User: Which surface of the DUF1825 domain-containing protein does this nanobody cover?

Target: MSFFQSELVRGDIQEMIELQQFCFRSAMNFVLLNDERKLDYIDKLELLIEKQKLFHFRIKLSEDPEAKSVLESMKQGIVMLGATPDMTIEEMFDELLEKVVVMRQQLEAKG

Starting nanobody: DVQLVESGGGLVQPGGSLRLSCAASESLANFKTMAWYRQGPGEQRELVAVIVSRTLTAYADSVKGRFTISRDNAKNMVYLLMSNLRPEDTAVYYCNRYDKSPWGQGTQVTVSS

This is the structural model for those sequences.
Amino acid sequence: MSFFQSELVRGDIQEMIELQQFCFRSAMNFVLLNDERKLDYIDKLELLIEKQKLFHFRIKLSEDPEAKSVLESMKQGIVMLGATPDMTIEEMFDELLEKVVVMRQQLEAKG
Amino acid sequence: DVQLVESGGGLVQPGGSLRLSCAASESLANFKTMAWYRQGPGEQRELVAVIVSRTLTAYADSVKGRFTISRDNAKNMVYLLMSNLRPEDTAVYYCNRYDKSPWGQGTQVTVSS
Repeated sequence: MSFFQSELVRGDIQEMIELQQFCFRSAMNFVLLNDERKLDYIDKLELLIEKQKLFHFRIKLSEDPEAKSVLESMKQGIVMLGATPDMTIEEMFDELLEKVVVMRQQLEAKG
Repeated sequence: DVQLVESGGGLVQPGGSLRLSCAASESLANFKTMAWYRQGPGEQRELVAVIVSRTLTAYADSVKGRFTISRDNAKNMVYLLMSNLRPEDTAVYYCNRYDKSPWGQGTQVTVSS
């Protein structure tokens, strides 16, 4: 079975698309969100990054050469979430998750 | 540096089961990603299983459905439950924070009739 025909992989892709859309809309309106909505955004953003990290591991663990075809677009997407270009993808995940920790701390401190 | 000590390996017949354990010198709550690797004779170390955060897991195709990675942060342990073992699973198994030095000595698993 090819990598992209797996129900697990297709489900992961769909979940990531939905989270990406939610996070984009929330980021565009972040200032207008109340604290509850800001926290929900931060939680969803963390989940998105974690699922992207997991999907990256599914690619690395797959024997299907077709799985490699999405690595560059994943890296570009992670950069668009705020990761520094020219890092390894693993460093980008760590950087983004640290930014989420800071965002959560800043929200809790103003409380 | 964190120290990782693997244990639970041994000699087992095909179809058998083993549970590998990994003890860490620091709290595992500090590490979001933990992984198991293996290295067969004359081969490079290969990623076998990974756990991201509490419950997100992924596996190499060759072990999917037979191996289960888990973690117990309260006991400071990572586990690899291996079932339906095959001769090609023979290797030294290592746990790691995802390809970061230092590496432990590993634990030998030998599957032979």

Model: It covers a mainly helical face, where the target's Leu54, Phe57 and Leu61 form a hydrophobic strip bordered by Glu50, Lys53 and Arg58. The binder's CDR2 lies along this strip, with further contacts from CDR1, CDR3 and the framework. Numbering is sequential along each chain, without an antibody scheme. All structures and binding effects discussed here are computed rather than measured.

User: What happens to the binder with Ser53Asp in CDR2 and Tyr98Leu in CDR3?

Model: Predicted affinity decreases sharply. Originally, Ser53 grazes the target's Glu50, while Tyr98 rests against its Phe57 and Glu90 and hydrogen-bonds to Lys60 and Glu90. The variant has no reliable docked structure. Aspartate might repel Glu50, and leucine cannot make those hydrogen bonds, but their effects cannot be separated.

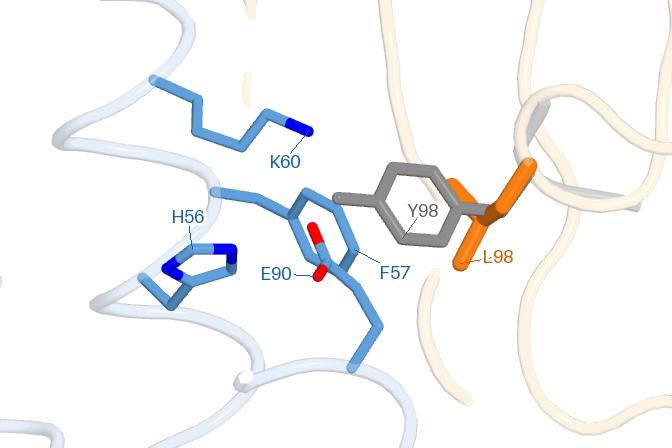
Tyr98Leu near the target's Phe57, Lys60 and Glu90, with the old side chain gray, the new one orange and target residues blue. These views use one predicted model apiece and draw its polar contacts as dashes; the text counts only contacts that most of the models share.

User: What about Ala58Ser in CDR2 with Tyr98Phe?

Model: This pair is predicted to be very damaging. The binder's Ala58 originally packs against the target's Arg58. Serine makes that spot more polar, while phenylalanine removes the hydrogen-bonding hydroxyl of Tyr98. The complex cannot be modelled with confidence, and either substitution could be responsible.

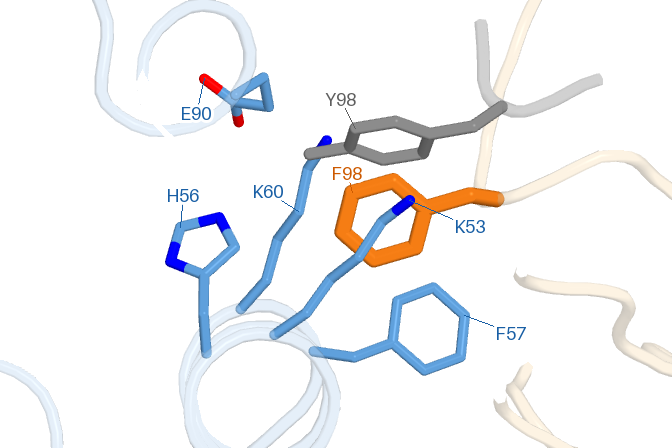
Tyr98Phe beside the target's Phe57, Lys60 and Glu90.

User: How does Val50Tyr in CDR2 fare?

Model: It is expected to reduce affinity greatly. The binder's Val50 sits against the target's Phe57, and tyrosine leaves the binding arrangement uncertain. The large ring probably lacks room there.

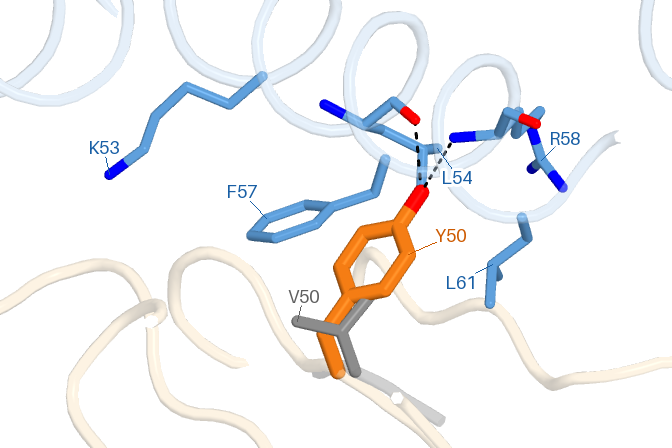
Val50Tyr with the target's Leu54, Phe57 and Leu61.

User: And Tyr98Lys?

Model: It is predicted to be tolerated, with no real gain, so the starting design stays. The tyrosine's contacts with the target's Phe57, Lys60 and Glu90 give way to a salt bridge with Asp94, which may roughly compensate.

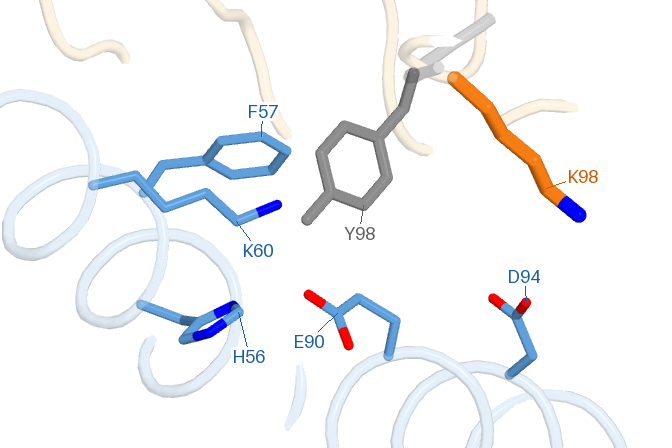
Tyr98Lys near the target's Phe57, Glu90 and Asp94.

User: What does the opposite charge, Tyr98Asp, do?

Model: Predicted affinity increases, making this the best design so far. Aspartate still touches the target's Phe57 but gives up the tyrosine's contacts with Lys60 and Glu90, so the contacts alone do not explain the gain. A negative charge may suit the nearby target lysines, though the tolerance of Lys98 argues against a simple charge rule.

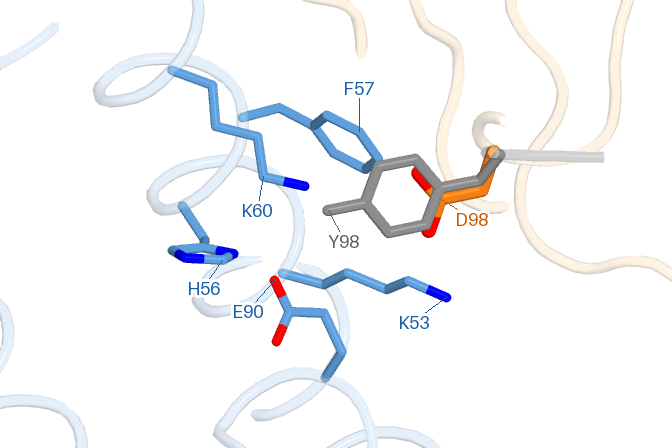
Tyr98Asp among the target's Lys53, Phe57 and Lys60.

User: With Asp98 carried forward, what does Tyr59Phe in CDR2 do?

Model: Predicted affinity is essentially unchanged, and Tyr59 stays. Either ring only brushes the target's Leu61, so the hydroxyl appears to contribute little.

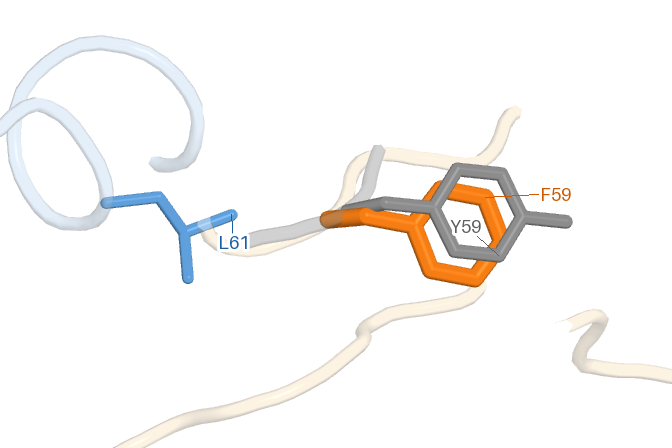
Tyr59Phe beside the target's Leu61.

User: What about Val52Lys and Thr57Glu together, both in CDR2?

Model: They are expected to hurt badly. In the best design so far, Val52 nestles against the target's Glu50, Leu54 and Phe57, and the backbone of Thr57 hydrogen-bonds to the target's Arg58. The variant yields no dependable complex. Burying a charge at the valine's site could be costly, but this pair cannot show which substitution matters.

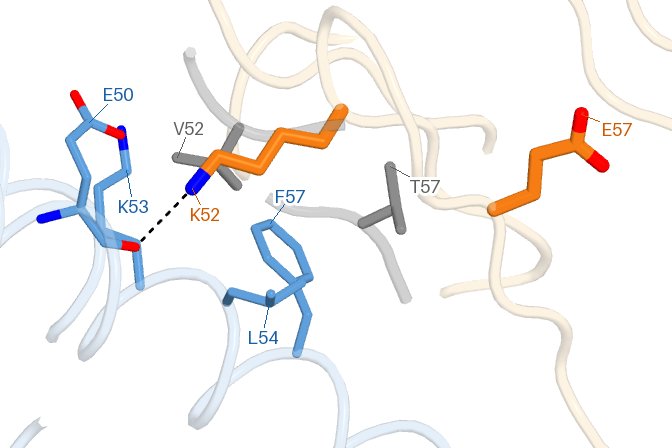
Val52Lys and Thr57Glu with the target's Glu50, Lys53, Leu54 and Phe57.

User: What is the effect of Leu56Ala in CDR2?

Model: It is expected to reduce affinity. The binder's Leu56 lies across the target's Glu50, Lys51 and Leu54, whereas alanine hardly reaches Leu54. Even charged residues have nonpolar stems, and leucine probably gains by covering them.

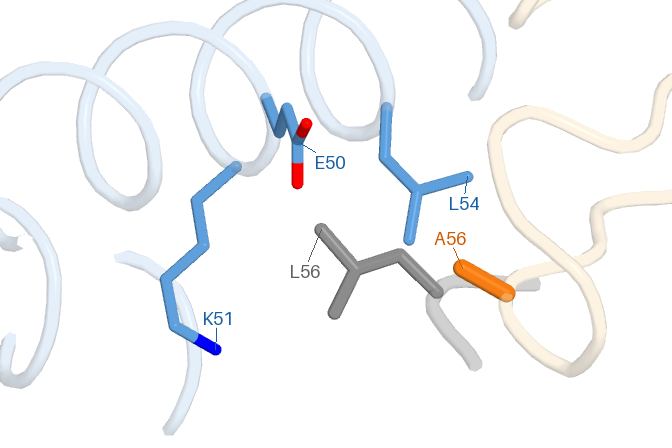
Leu56Ala beside the target's Glu50, Lys51 and Leu54.

User: And Thr57Ser by itself?

Model: This is predicted to be tolerated without improvement, so Thr57 remains. Its backbone hydrogen bond to the target's Arg58 gives way to faint contact with Leu54 and Arg58. The binder's Val52 also loses touch with the target's Glu50, as does Leu56 with Lys51. These particular contacts seem to have some slack.

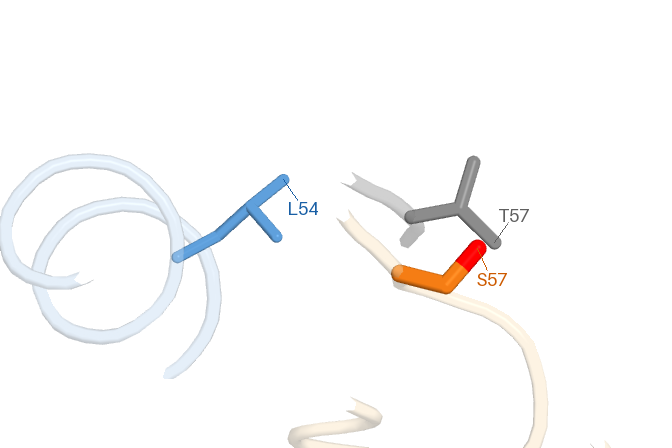
Thr57Ser near the target's Leu54.

User: How does Leu56Ile compare?

Model: Predicted affinity decreases steeply. Leucine covers the target's Glu50, Lys51 and Leu54, but the isoleucine variant cannot be placed reliably. The two residues are equal in size, so shape may be the issue: isoleucine branches closer to the backbone, which could disturb the loop or its fit.

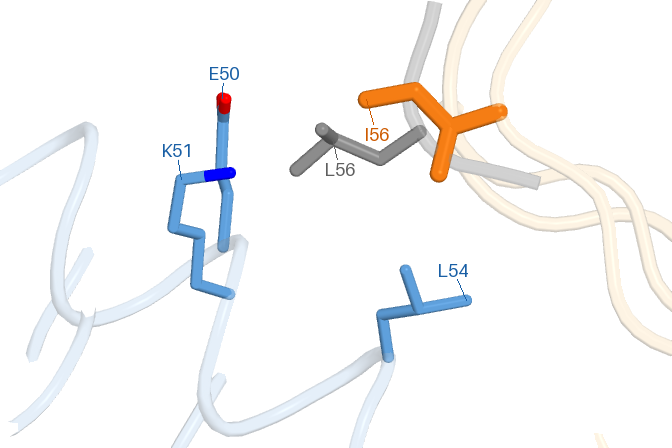
Leu56Ile with the target's Glu50, Lys51 and Leu54.

User: What does Val52Lys do alone?

Model: It is predicted to be severely damaging. Valine's packing against the target's Glu50, Leu54 and Phe57 is again replaced by an uncertain complex. A long, charged side chain seems ill suited to this close, largely nonpolar contact. It could account for the earlier pair's result, leaving the effect of Thr57Glu unknown.

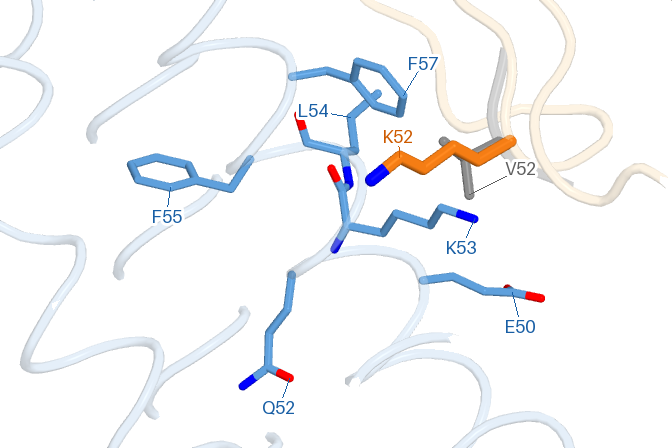
Val52Lys laid onto the earlier design's pose, near the target's Glu50, Lys53, Leu54 and Phe57.

User: What happens with Lys32Asn in CDR1?

Model: It is expected to enhance affinity, and joins Asp98 in the best design so far. Lysine forms a salt bridge with the target's Glu46; asparagine instead hydrogen-bonds to Glu50 and packs against Leu97. The shorter, neutral side chain may fit more snugly, and an exposed salt bridge is often worth little because water competes for both charges.

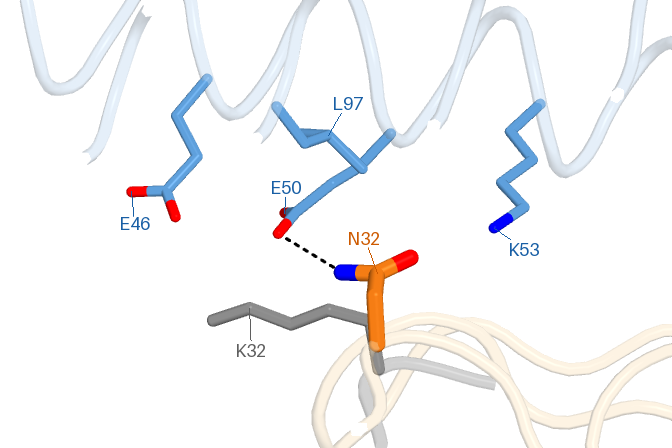
Lys32Asn among the target's Glu46, Glu50 and Leu97.

User: What does Leu56Ala do now that Asn32 is present?

Model: It is again expected to hurt. Alanine keeps contact with the target's Leu54 but loses Glu50 and Lys51. The binder's Val52, Ser53 and Ala58 also slip away from the target's Lys53, Glu50 and Arg58, respectively, while framework Asp61 gains contact with the target's Glu63. Leucine may therefore help seat the whole of CDR2.

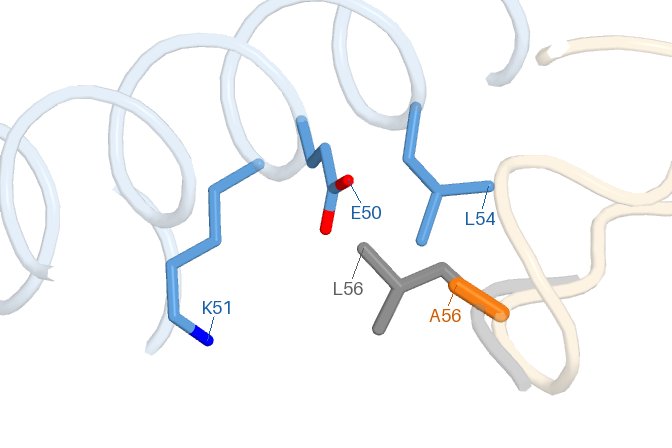
Leu56Ala in the Asn32 design, beside the target's Glu50, Lys51 and Leu54.

User: What about Ser53Gly with Tyr59Trp?

Model: The combination is predicted to be advantageous and becomes the best design so far. Glycine only skims the target's Glu50, where serine packs against it. Tryptophan reaches the target's Leu8, whereas tyrosine just brushes Leu61. The binder also gains a backbone hydrogen bond from Thr57 to the target's Arg58, and a salt bridge from Asp98 to the target's Lys53. The larger ring may add hydrophobic contact and glycine may relax the loop, but neither can be credited alone.

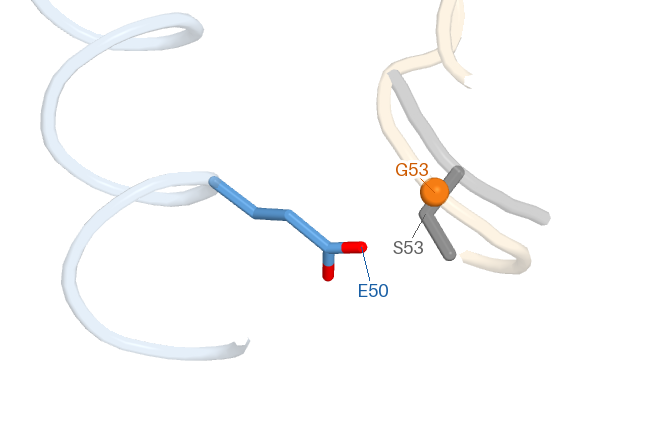
Ser53Gly beside the target's Glu50.

User: On that design, how does Val50Met fare?

Model: Predicted affinity decreases markedly. Methionine packs against the target's Phe57 just as valine does, so the contacts do not account for the drop. As with tyrosine, the extra bulk may fit poorly.

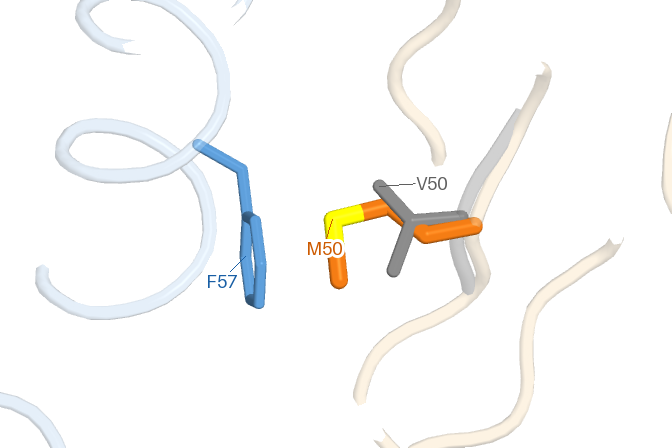
Val50Met beside the target's Phe57.

User: And Val50Gly?

Model: It is expected to reduce affinity. Glycine retains little of valine's contact with the target's Phe57. The binder's Ala35 now touches that ring and Asp98 gains a salt bridge with the target's Lys60, but Ala58 loses the target's Leu54. Valine seems to fill a space that glycine leaves empty and larger residues crowd.

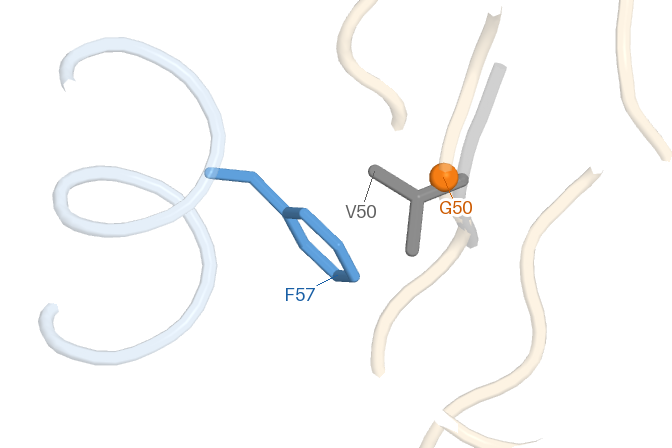
Val50Gly beside the target's Phe57.

User: What does Asp98Leu do?

Model: It is predicted to be damaging. Leucine trades the salt bridge with the target's Lys53 for packing on Phe57. The binder's Thr33 and Val52 lose that ring, and its Lys100 loses a salt bridge with the target's Asp94. Framework Asp61 gains contacts with the target's Ser62 and Glu63, including a backbone hydrogen bond, but these apparently do not compensate.

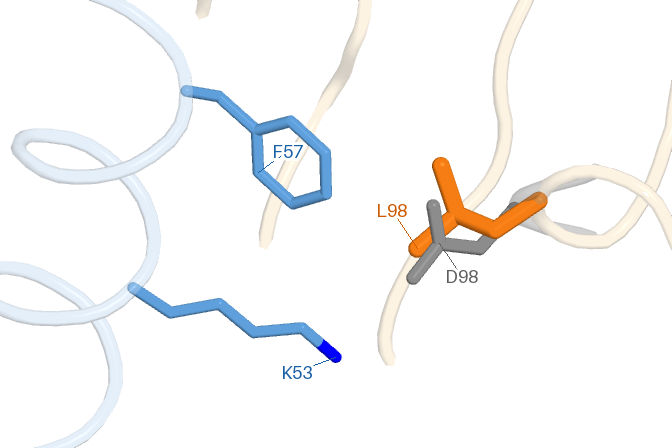
Asp98Leu near the target's Lys53 and Phe57.

User: Which design comes out best overall?

Model: The one carrying Lys32Asn, Ser53Gly, Tyr59Trp and Tyr98Asp. Its predicted affinity is far higher than that of the starting design, and its interface is modelled with confidence.

Final nanobody: DVQLVESGGGLVQPGGSLRLSCAASESLANFNTMAWYRQGPGEQRELVAVIVGRTLTAWADSVKGRFTISRDNAKNMVYLLMSNLRPEDTAVYYCNRDDKSPWGQGTQVTVSS

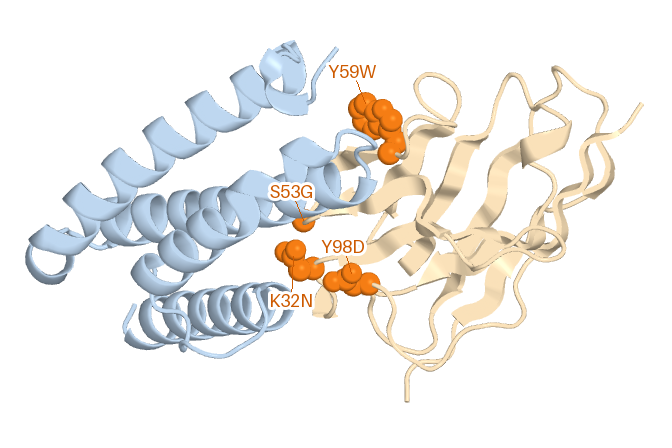
The final complex, with the target pale blue, the binder pale orange and side chains that differ from the start as orange spheres.

User: What does this target want from a binder?

Model: The predictions favor closely fitting nonpolar side chains over its hydrophobic strip. The binder's Val50 and Val52 meet the target's Phe57, while Val52 and Leu56 cover Leu54. The binder's Thr33, Leu47 and Ala58 also line this surface, though none is varied alone.

Around the strip, the predictions favor short polar residues: Asn32 hydrogen-bonding to the target's Glu50, and Asp98 pairing with its Lys53. Gly53 and Trp59 are favored as a pair, with the tryptophan reaching the target's Leu8. The binder can also accept serine at 57 or phenylalanine at 59 with little predicted change.

The binder substitutions to avoid are glycine or bulky residues at 50, lysine at 52, alanine or isoleucine at 56, and leucine in place of Asp98. Over the strip, shape appears to matter as much as hydrophobicity, since even a conservative substitution can carry a large predicted cost.